# Side-chain swaps in a nanobody modelled against UPF0102 protein A3738_15885

Target, UPF0102 protein A3738_15885 from an unclassified Oleiphilus (possibly a single domain): MNNKGTKYERLAEKHLLKNGLKLIARNYSCRLGEIDLIMRDHHAIVFVEVRYRKTDTFGSAQESINNPKQAKLVKTALLYMQQHKLFDSTCRFDTVTFDTHECKQPINWIKSAFGAH

Starting nanobody (VHH): QVQLVESGGGLVQAGGSLRLSCAASGSISNFLYMGWYRQAPGKQRELVAAILIGGELMYADSVKGRFTLSRDNAKNTVYLQMNSLKPEDTAVYYCNVFQYGKYWGQGTQVTVSS

Backbone model:
Amino acid sequence: MNNKGTKYERLAEKHLLKNGLKLIARNYSCRLGEIDLIMRDHHAIVFVEVRYRKTDTFGSAQESINNPKQAKLVKTALLYMQQHKLFDSTCRFDTVTFDTHECKQPINWIKSAFGAH
Amino acid sequence: QVQLVESGGGLVQAGGSLRLSCAASGSISNFLYMGWYRQAPGKQRELVAAILIGGELMYADSVKGRFTLSRDNAKNTVYLQMNSLKPEDTAVYYCNVFQYGKYWGQGTQVTVSS
Repeated sequence: MNNKGTKYERLAEKHLLKNGLKLIARNYSCRLGEIDLIMRDHHAIVFVEVRYRKTDTFGSAQESINNPKQAKLVKTALLYMQQHKLFDSTCRFDTVTFDTHECKQPINWIKSAFGAH
Repeated sequence: QVQLVESGGGLVQAGGSLRLSCAASGSISNFLYMGWYRQAPGKQRELVAAILIGGELMYADSVKGRFTLSRDNAKNTVYLQMNSLKPEDTAVYYCNVFQYGKYWGQGTQVTVSS
């Protein structure tokens, strides 16, 4: 278990709880993948990806909106929703990103970060 | 809003084939997934096949090798080719799209007689 990843997942959880979300699950996993946090925001099920950034020594962000990690998260969420009879529920995918190079490690919470807008 | 129109259902004998279509009224380029669910009487709705963001295809184990999902981006349409149909495939088939939320079609009945 990665202590750095667990630290940021707990910080993200605390932030989301403070903003009125309720925790459903931590580190949900199945054969298709894993989800860092599953939260409830009123009527919506929120699948949360927790990220932290370091200096990009190559000077570019190569994150694609269609990258394999996003597909794996979506696939895992579909299985979760089927197993828990949530196929009619509203849901979204959020990210919580920490910038480890700033003094205060600011939190950037983006609602509906996958394919929204 | 996204509106979904399903077609292609019907009555077919076991071993036969059907092709379902789902046309979307909006662009499908930013969908997180698009695909098909089914619900037999008295059973829960279950995933049949989906195309995920990035193009990955996902199939339920019960339909692998018999069903093929494809997409025509120019027509904003997803197709489900169903071959070697069995009576157990009898259900209402629903097109489903996830974008900012979930959108469902009205459903199309597939009935496979023995």

The site combined a helical face of the target (Q70 to Q82), the loop and strand from K85 to F93, and the tail from F114 to H117. The nanobody's CDR2 lay against the helix, CDR1 reached both helix and tail, and CDR3 and the neighbouring framework covered much of the rest. Residues are numbered sequentially along each chain, not by an antibody scheme.

All structures were computer models, and their effects on binding were predicted, not measured. Each variant was compared with the template, the best design up to that point. Swaps always refer to binder residues.

## L52→W

L52, in CDR2, rested against target K75. With tryptophan there, the variant ranked far worse and had no reliable binding pose. The indole ring may have been too bulky to sit against the helix.

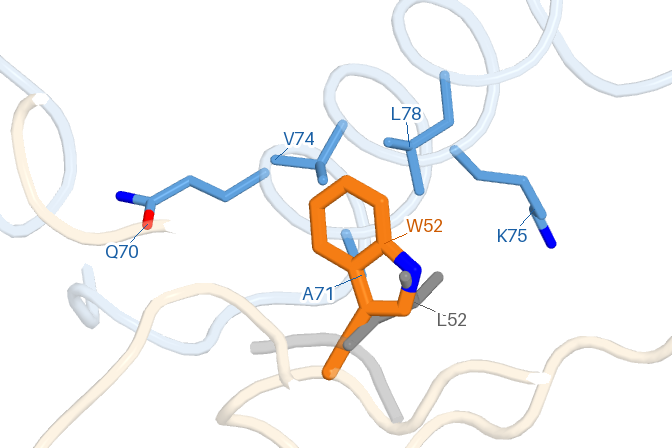
L52→W overlaid on the template pose near target V74, K75 and L78, with the old side chain gray, the new one orange and target residues blue. Each close-up shows one of several predicted models, with close polar atoms joined by dashes; only those that persist from model to model count as bonds in the text.

## L32→S

Binder L32, in CDR1, lay against target V74, F93 and F114. Serine was predicted to impair binding severely, and the complex could not be modelled with confidence. A small polar side chain would probably leave this hydrophobic cluster poorly covered.

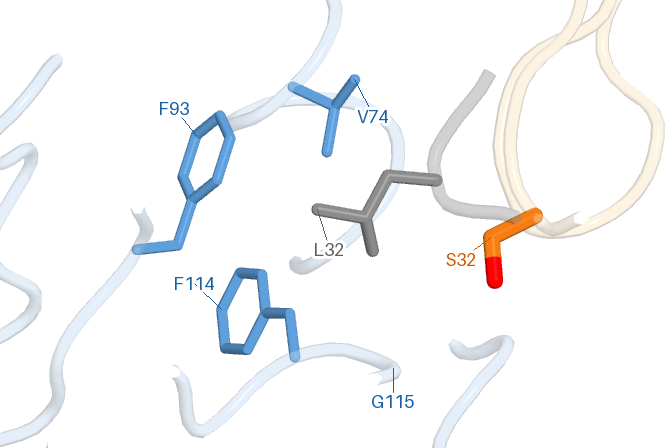
L32→S overlaid on the template pose near target V74, F93 and F114.

## K102→G

K102, in CDR3, hydrogen-bonded to the backbone of target F87. Predicted binding was reduced with glycine, which kept no consistent contact with the target. The lost bond was a likely cause, perhaps along with added loop flexibility.

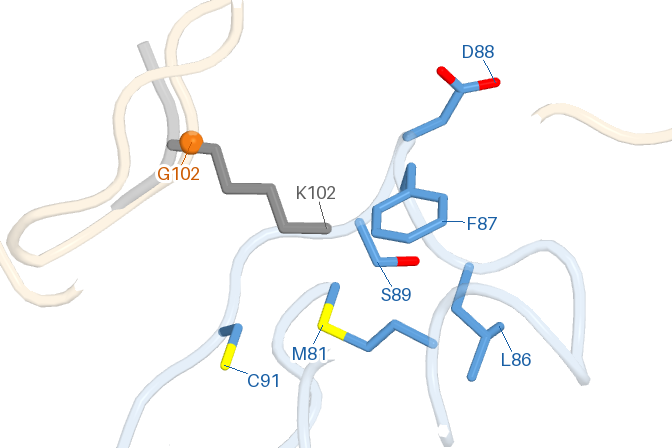
K102→G near target F87, D88 and S89.

## M58→Q

M58, in CDR2, also leaned on target K75. The glutamine variant was predicted to bind much more weakly, and its placement was uncertain. Glutamine has a similar length, but its amide may have suited the aliphatic stem of the lysine less well.

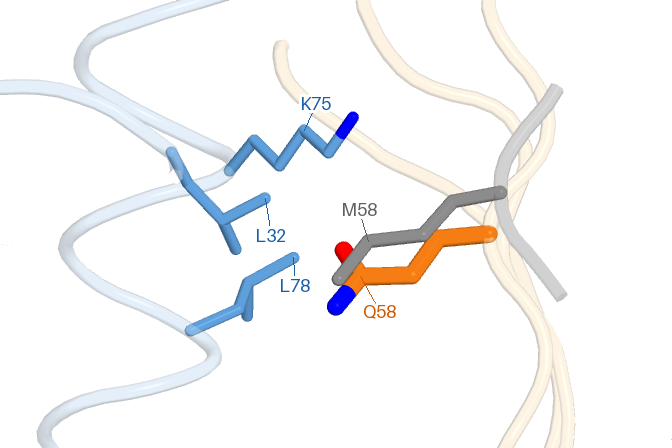
M58→Q near target L32, K75 and L78.

## G54→S

G54, in CDR2, had no persistent target contact. Serine ranked worse and yielded no dependable pose. No lost contact explained this, although glycine permits backbone angles that the loop may have needed.

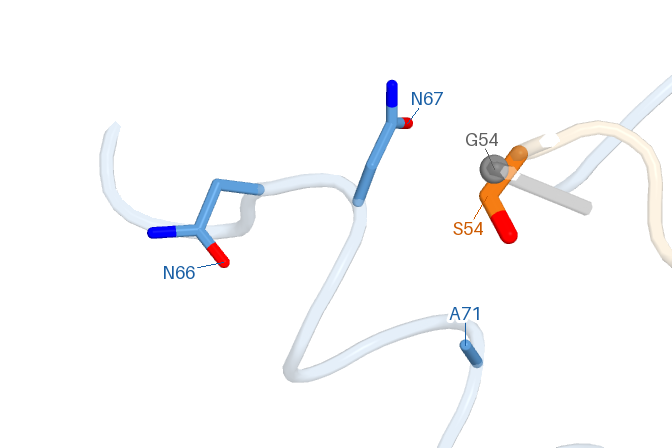
G54→S near target N66, N67 and A71.

## L32→A

Alanine replaced the CDR1 leucine that touched target V74, F93 and F114. The swap was predicted to be highly damaging and left the pose unresolved. Since alanine is nonpolar, this suggested that the position needed side-chain volume as well as hydrophobicity.

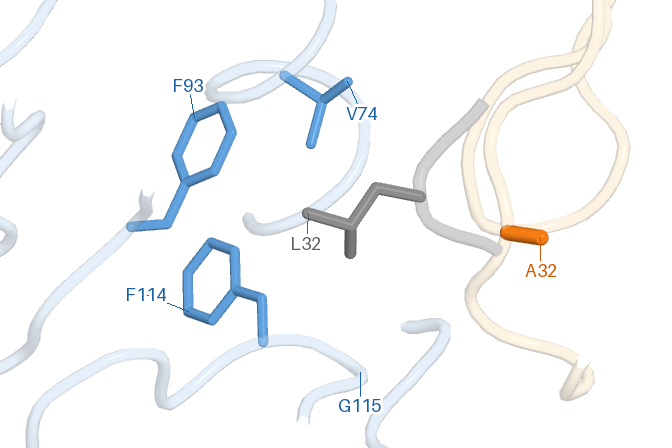
L32→A overlaid on the template pose near target V74, F93 and F114.

## G54→P

Proline was introduced at G54, which made no regular contact of its own. Predicted binding was sharply reduced, with no convincing pose. As with serine, a distorted CDR2 backbone was plausible, and proline restricts the backbone more severely.

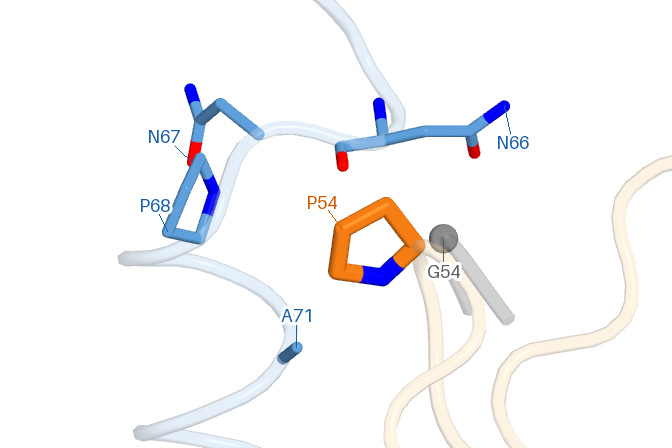
G54→P overlaid on the template pose near target N67, P68 and A71.

## L52→A

The leucine beside target K75 was shortened to alanine. This variant ranked far worse, and no trustworthy complex emerged. With both a larger and a smaller residue disfavored, position 52 appeared to require a close fit.

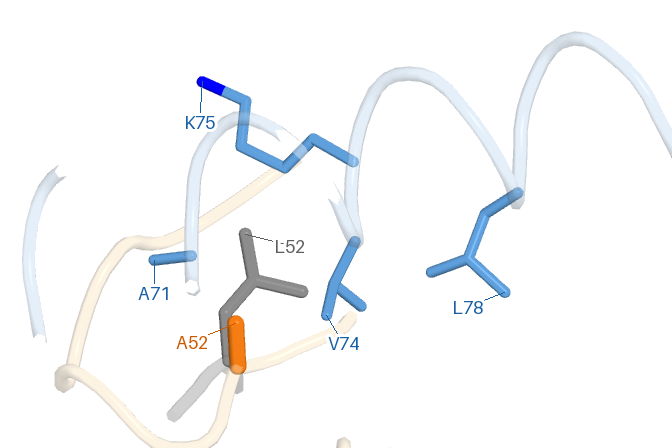
L52→A near target V74, K75 and L78.

## L32→Y

Tyrosine took the place of binder L32 against target V74, F93 and F114. Much weaker binding was predicted, and the binder's position was uncertain. The cluster may have had no room for the ring and no partner for its hydroxyl.

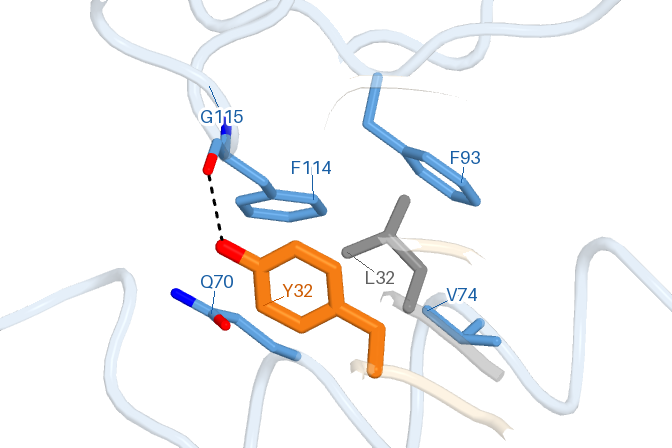
L32→Y near target V74, F93 and F114.

## Y100→F

Y100, in CDR3, touched target A116 and hydrogen-bonded to the backbone of H117. Removing its hydroxyl was predicted to be tolerated, with about the same rank, and the template was retained. F100 had no lasting target contact, while binder N30 gained a hydrogen bond to the A116 backbone. Either the tyrosine's contacts mattered little or the new bond offset their loss.

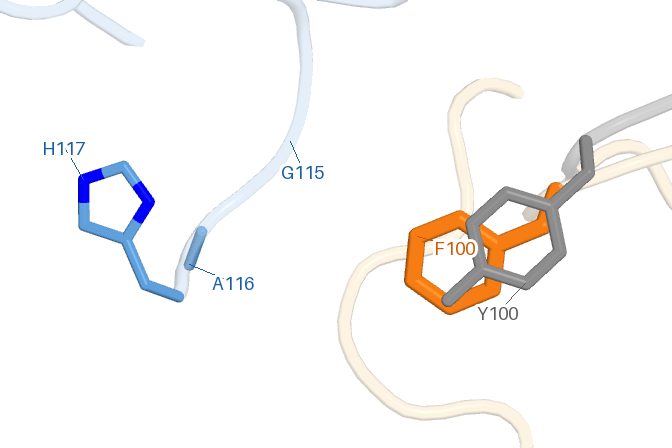
Y100→F near target G115, A116 and H117.

## K102→F

Phenylalanine replaced the lysine that bonded to the target F87 backbone. The swap was predicted to impair binding. F102 nestled against target L78, M81 and F87, and binder W104 took up a bond to the F87 backbone. However, binder Y33 lost target V74, and binder I53 lost Q70 and A71. The ring may have gained local packing by shifting the binder away from that end of the helix.

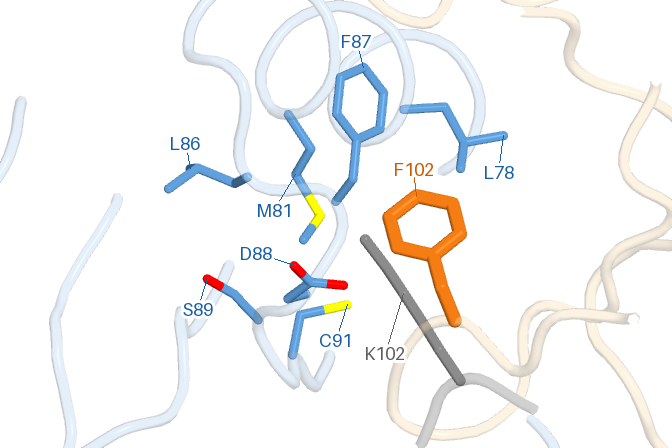
K102→F near target L78, M81 and F87.

## F31→P

F31, in CDR1, did not consistently touch the target. Proline was predicted to improve binding, and this variant became the template. P31 made no regular contact either, so the contacts did not explain the gain. Proline may have stiffened the loop next to binder L32.

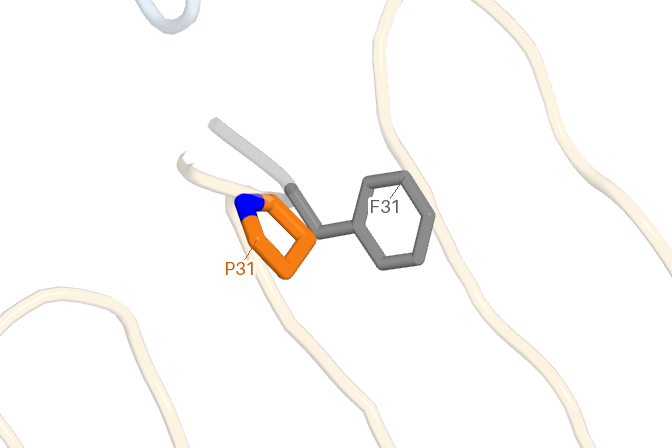
F31→P, with no target residue close enough to be drawn.

## Y100→R

In the new template, Y100 lay against target A116 and H117 and bonded to the H117 backbone. The arginine variant ranked better and was carried forward with P31. R100 kept only the packing against H117, while binder W104 gained a hydrogen bond to target D88. The benefit may have come from a small adjustment of CDR3, since the arginine formed no salt bridge.

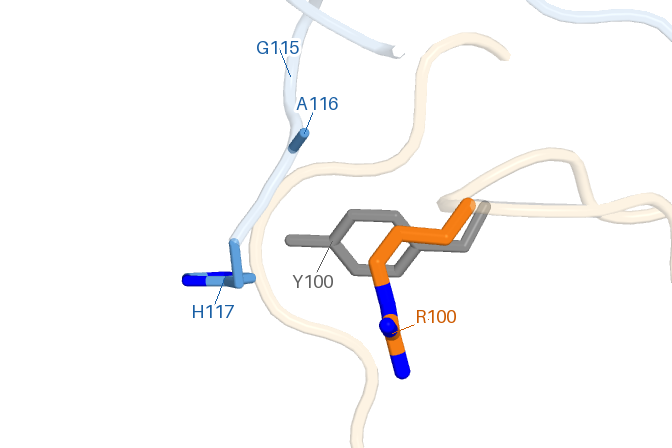
Y100→R near target G115, A116 and H117.

## L32→F

Binder L32, still against target V74, F93 and F114, was exchanged for phenylalanine. Predicted binding was greatly reduced. F32 kept those partners and added G115. Elsewhere, binder N30 and Q99 engaged target A116 and binder R45 formed a salt bridge with D88, but binder W104 lost F87 and D88, and I53 lost N67. The ring probably displaced the binder, suggesting that shape, more than the hydroxyl, had also counted against tyrosine.

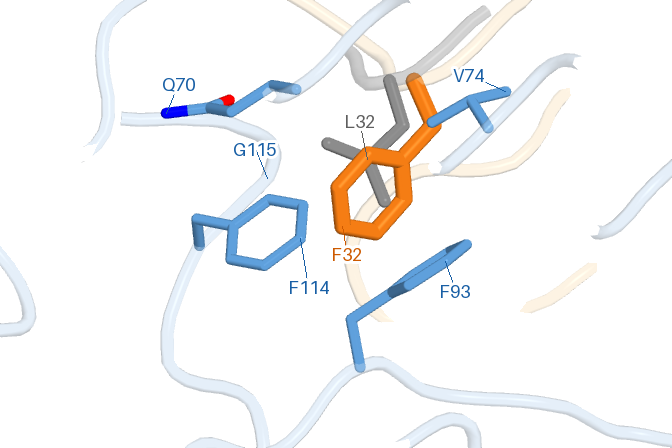
L32→F near target V74, F93, F114 and G115.

## F98→Q

F98, in CDR3, lay against target C91 and F93. With glutamine, the nanobody was predicted to bind much more tightly, and the swap joined P31 and R100 in the template. Q98 packed against target T90 and C91 and hydrogen-bonded to T90 and the C91 backbone. Binder L32 now reached C91, K102 touched D88, and R45 made a backbone hydrogen bond with Q82, although CDR2 lost contact with N67 and A71. The amide probably satisfied polar groups at the strand's edge that a phenyl ring could only cover.

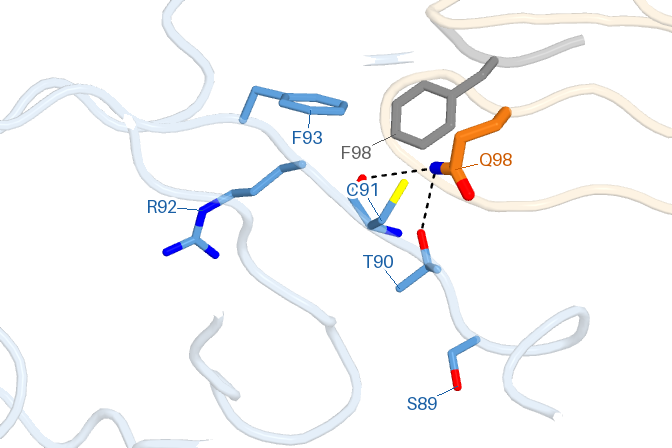
F98→Q near target T90, C91 and F93.

## Q99→R

Q99, in CDR3, only grazed target C91 and A116. Predicted binding was essentially unchanged with arginine, and the swap was not kept. Both R99 and binder R100 came to rest against A116, but these peripheral contacts apparently added little.

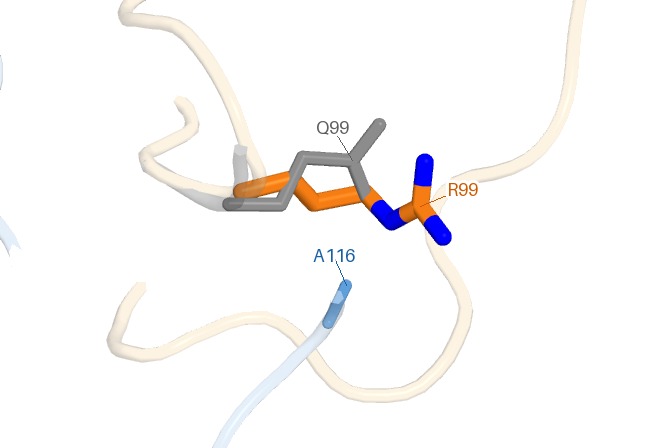
Q99→R near target A116.

## L52→Y

Tyrosine was placed at L52, which still touched target K75. The variant ranked far worse and lacked a credible pose. Like tryptophan, this aromatic residue probably could not reproduce the leucine's fit against the helix.

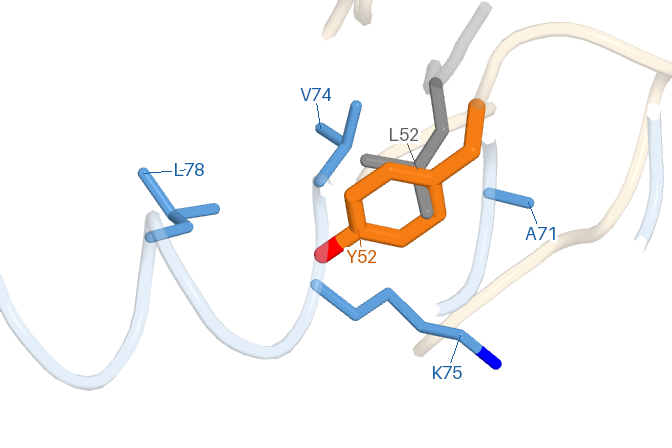
L52→Y near target V74, K75 and L78.

## Y33→E

Y33, in CDR1, covered target V74 and L78. Glutamate was predicted to be very damaging. E33 retained only L78, and the packing of binder L32 on C91 and Q98 on T90 was lost, as was the bond from R45 to Q82. Binder W104 gained a bond to the F87 backbone. Placing a carboxylate against a nonpolar helix face was probably costly and may have unsettled the neighbouring contacts.

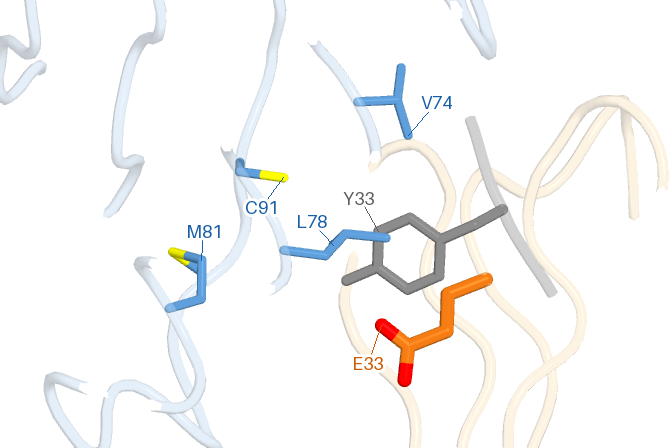
Y33→E near target V74, L78 and M81.

## K102→R

K102 now bonded to the target F87 backbone and lay along D88, S89 and T90. Arginine ranked worse. R102 hydrogen-bonded to the backbones of target L86, F87 and S89 and packed against F87 and T90, while binder R100 and W104 gained bonds to T90 and F87, respectively. However, binder L32 lost C91, R45 lost its bond to Q82, and W104 lost its bond to D88. Accommodating the broader guanidinium group may have cost more than the extra bonds returned.

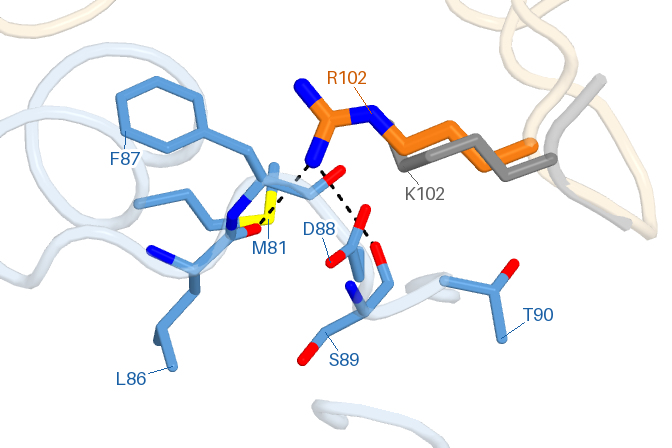
K102→R near target L86, F87, S89 and T90.

## The design carrying F31→P/F98→Q/Y100→R

The best design combined these three swaps. It ranked far better than the starting nanobody, and its interface was modelled with confidence.

Final sequence: QVQLVESGGGLVQAGGSLRLSCAASGSISNPLYMGWYRQAPGKQRELVAAILIGGELMYADSVKGRFTLSRDNAKNTVYLQMNSLKPEDTAVYYCNVQQRGKYWGQGTQVTVSS

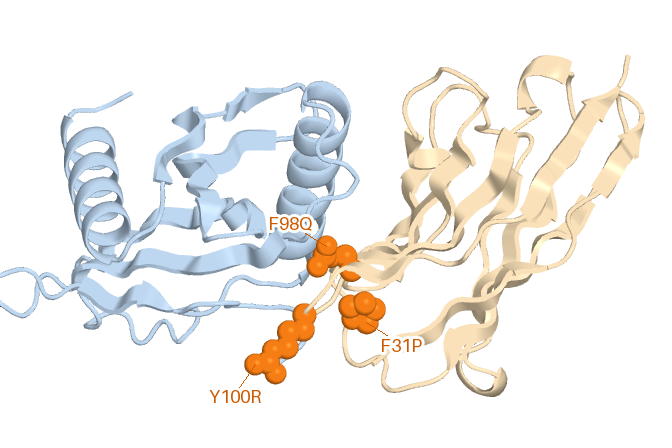
The final complex, with the target pale blue, the binder pale orange and the side chains that differ from the start shown as orange spheres.

## What the predictions favor against this target

The predictions favored closely fitted nonpolar side chains at the core. Binder position 32 needed leucine against target F93, F114 and nearby C91, and position 52 needed leucine against K75. Smaller and aromatic replacements ranked far worse at both. Tyrosine was preferred to glutamate at 33, over target V74 and L78, and methionine to glutamine at 58. Binder E56 supplied a salt bridge to K75, though it was never varied.

Along the target's loop and strand, well-placed polar groups were favored. Glutamine at 98, bonding to T90 and C91, gave the largest predicted gain, and lysine at 102, bonding to the F87 backbone, outranked glycine, phenylalanine and arginine. Framework residues Y37, R45 and W104 surrounded target F87, but their contributions were untested.

Positions 99 and 100, near the target's tail, were more permissive, with arginine preferred at 100. Proline at 31 and glycine at 54 were favored without steady contacts, possibly for their effects on loop shape. Overall, the predictions argued against resizing the core leucines, putting polar groups on the nonpolar helix face, and adding local contacts at the expense of those elsewhere.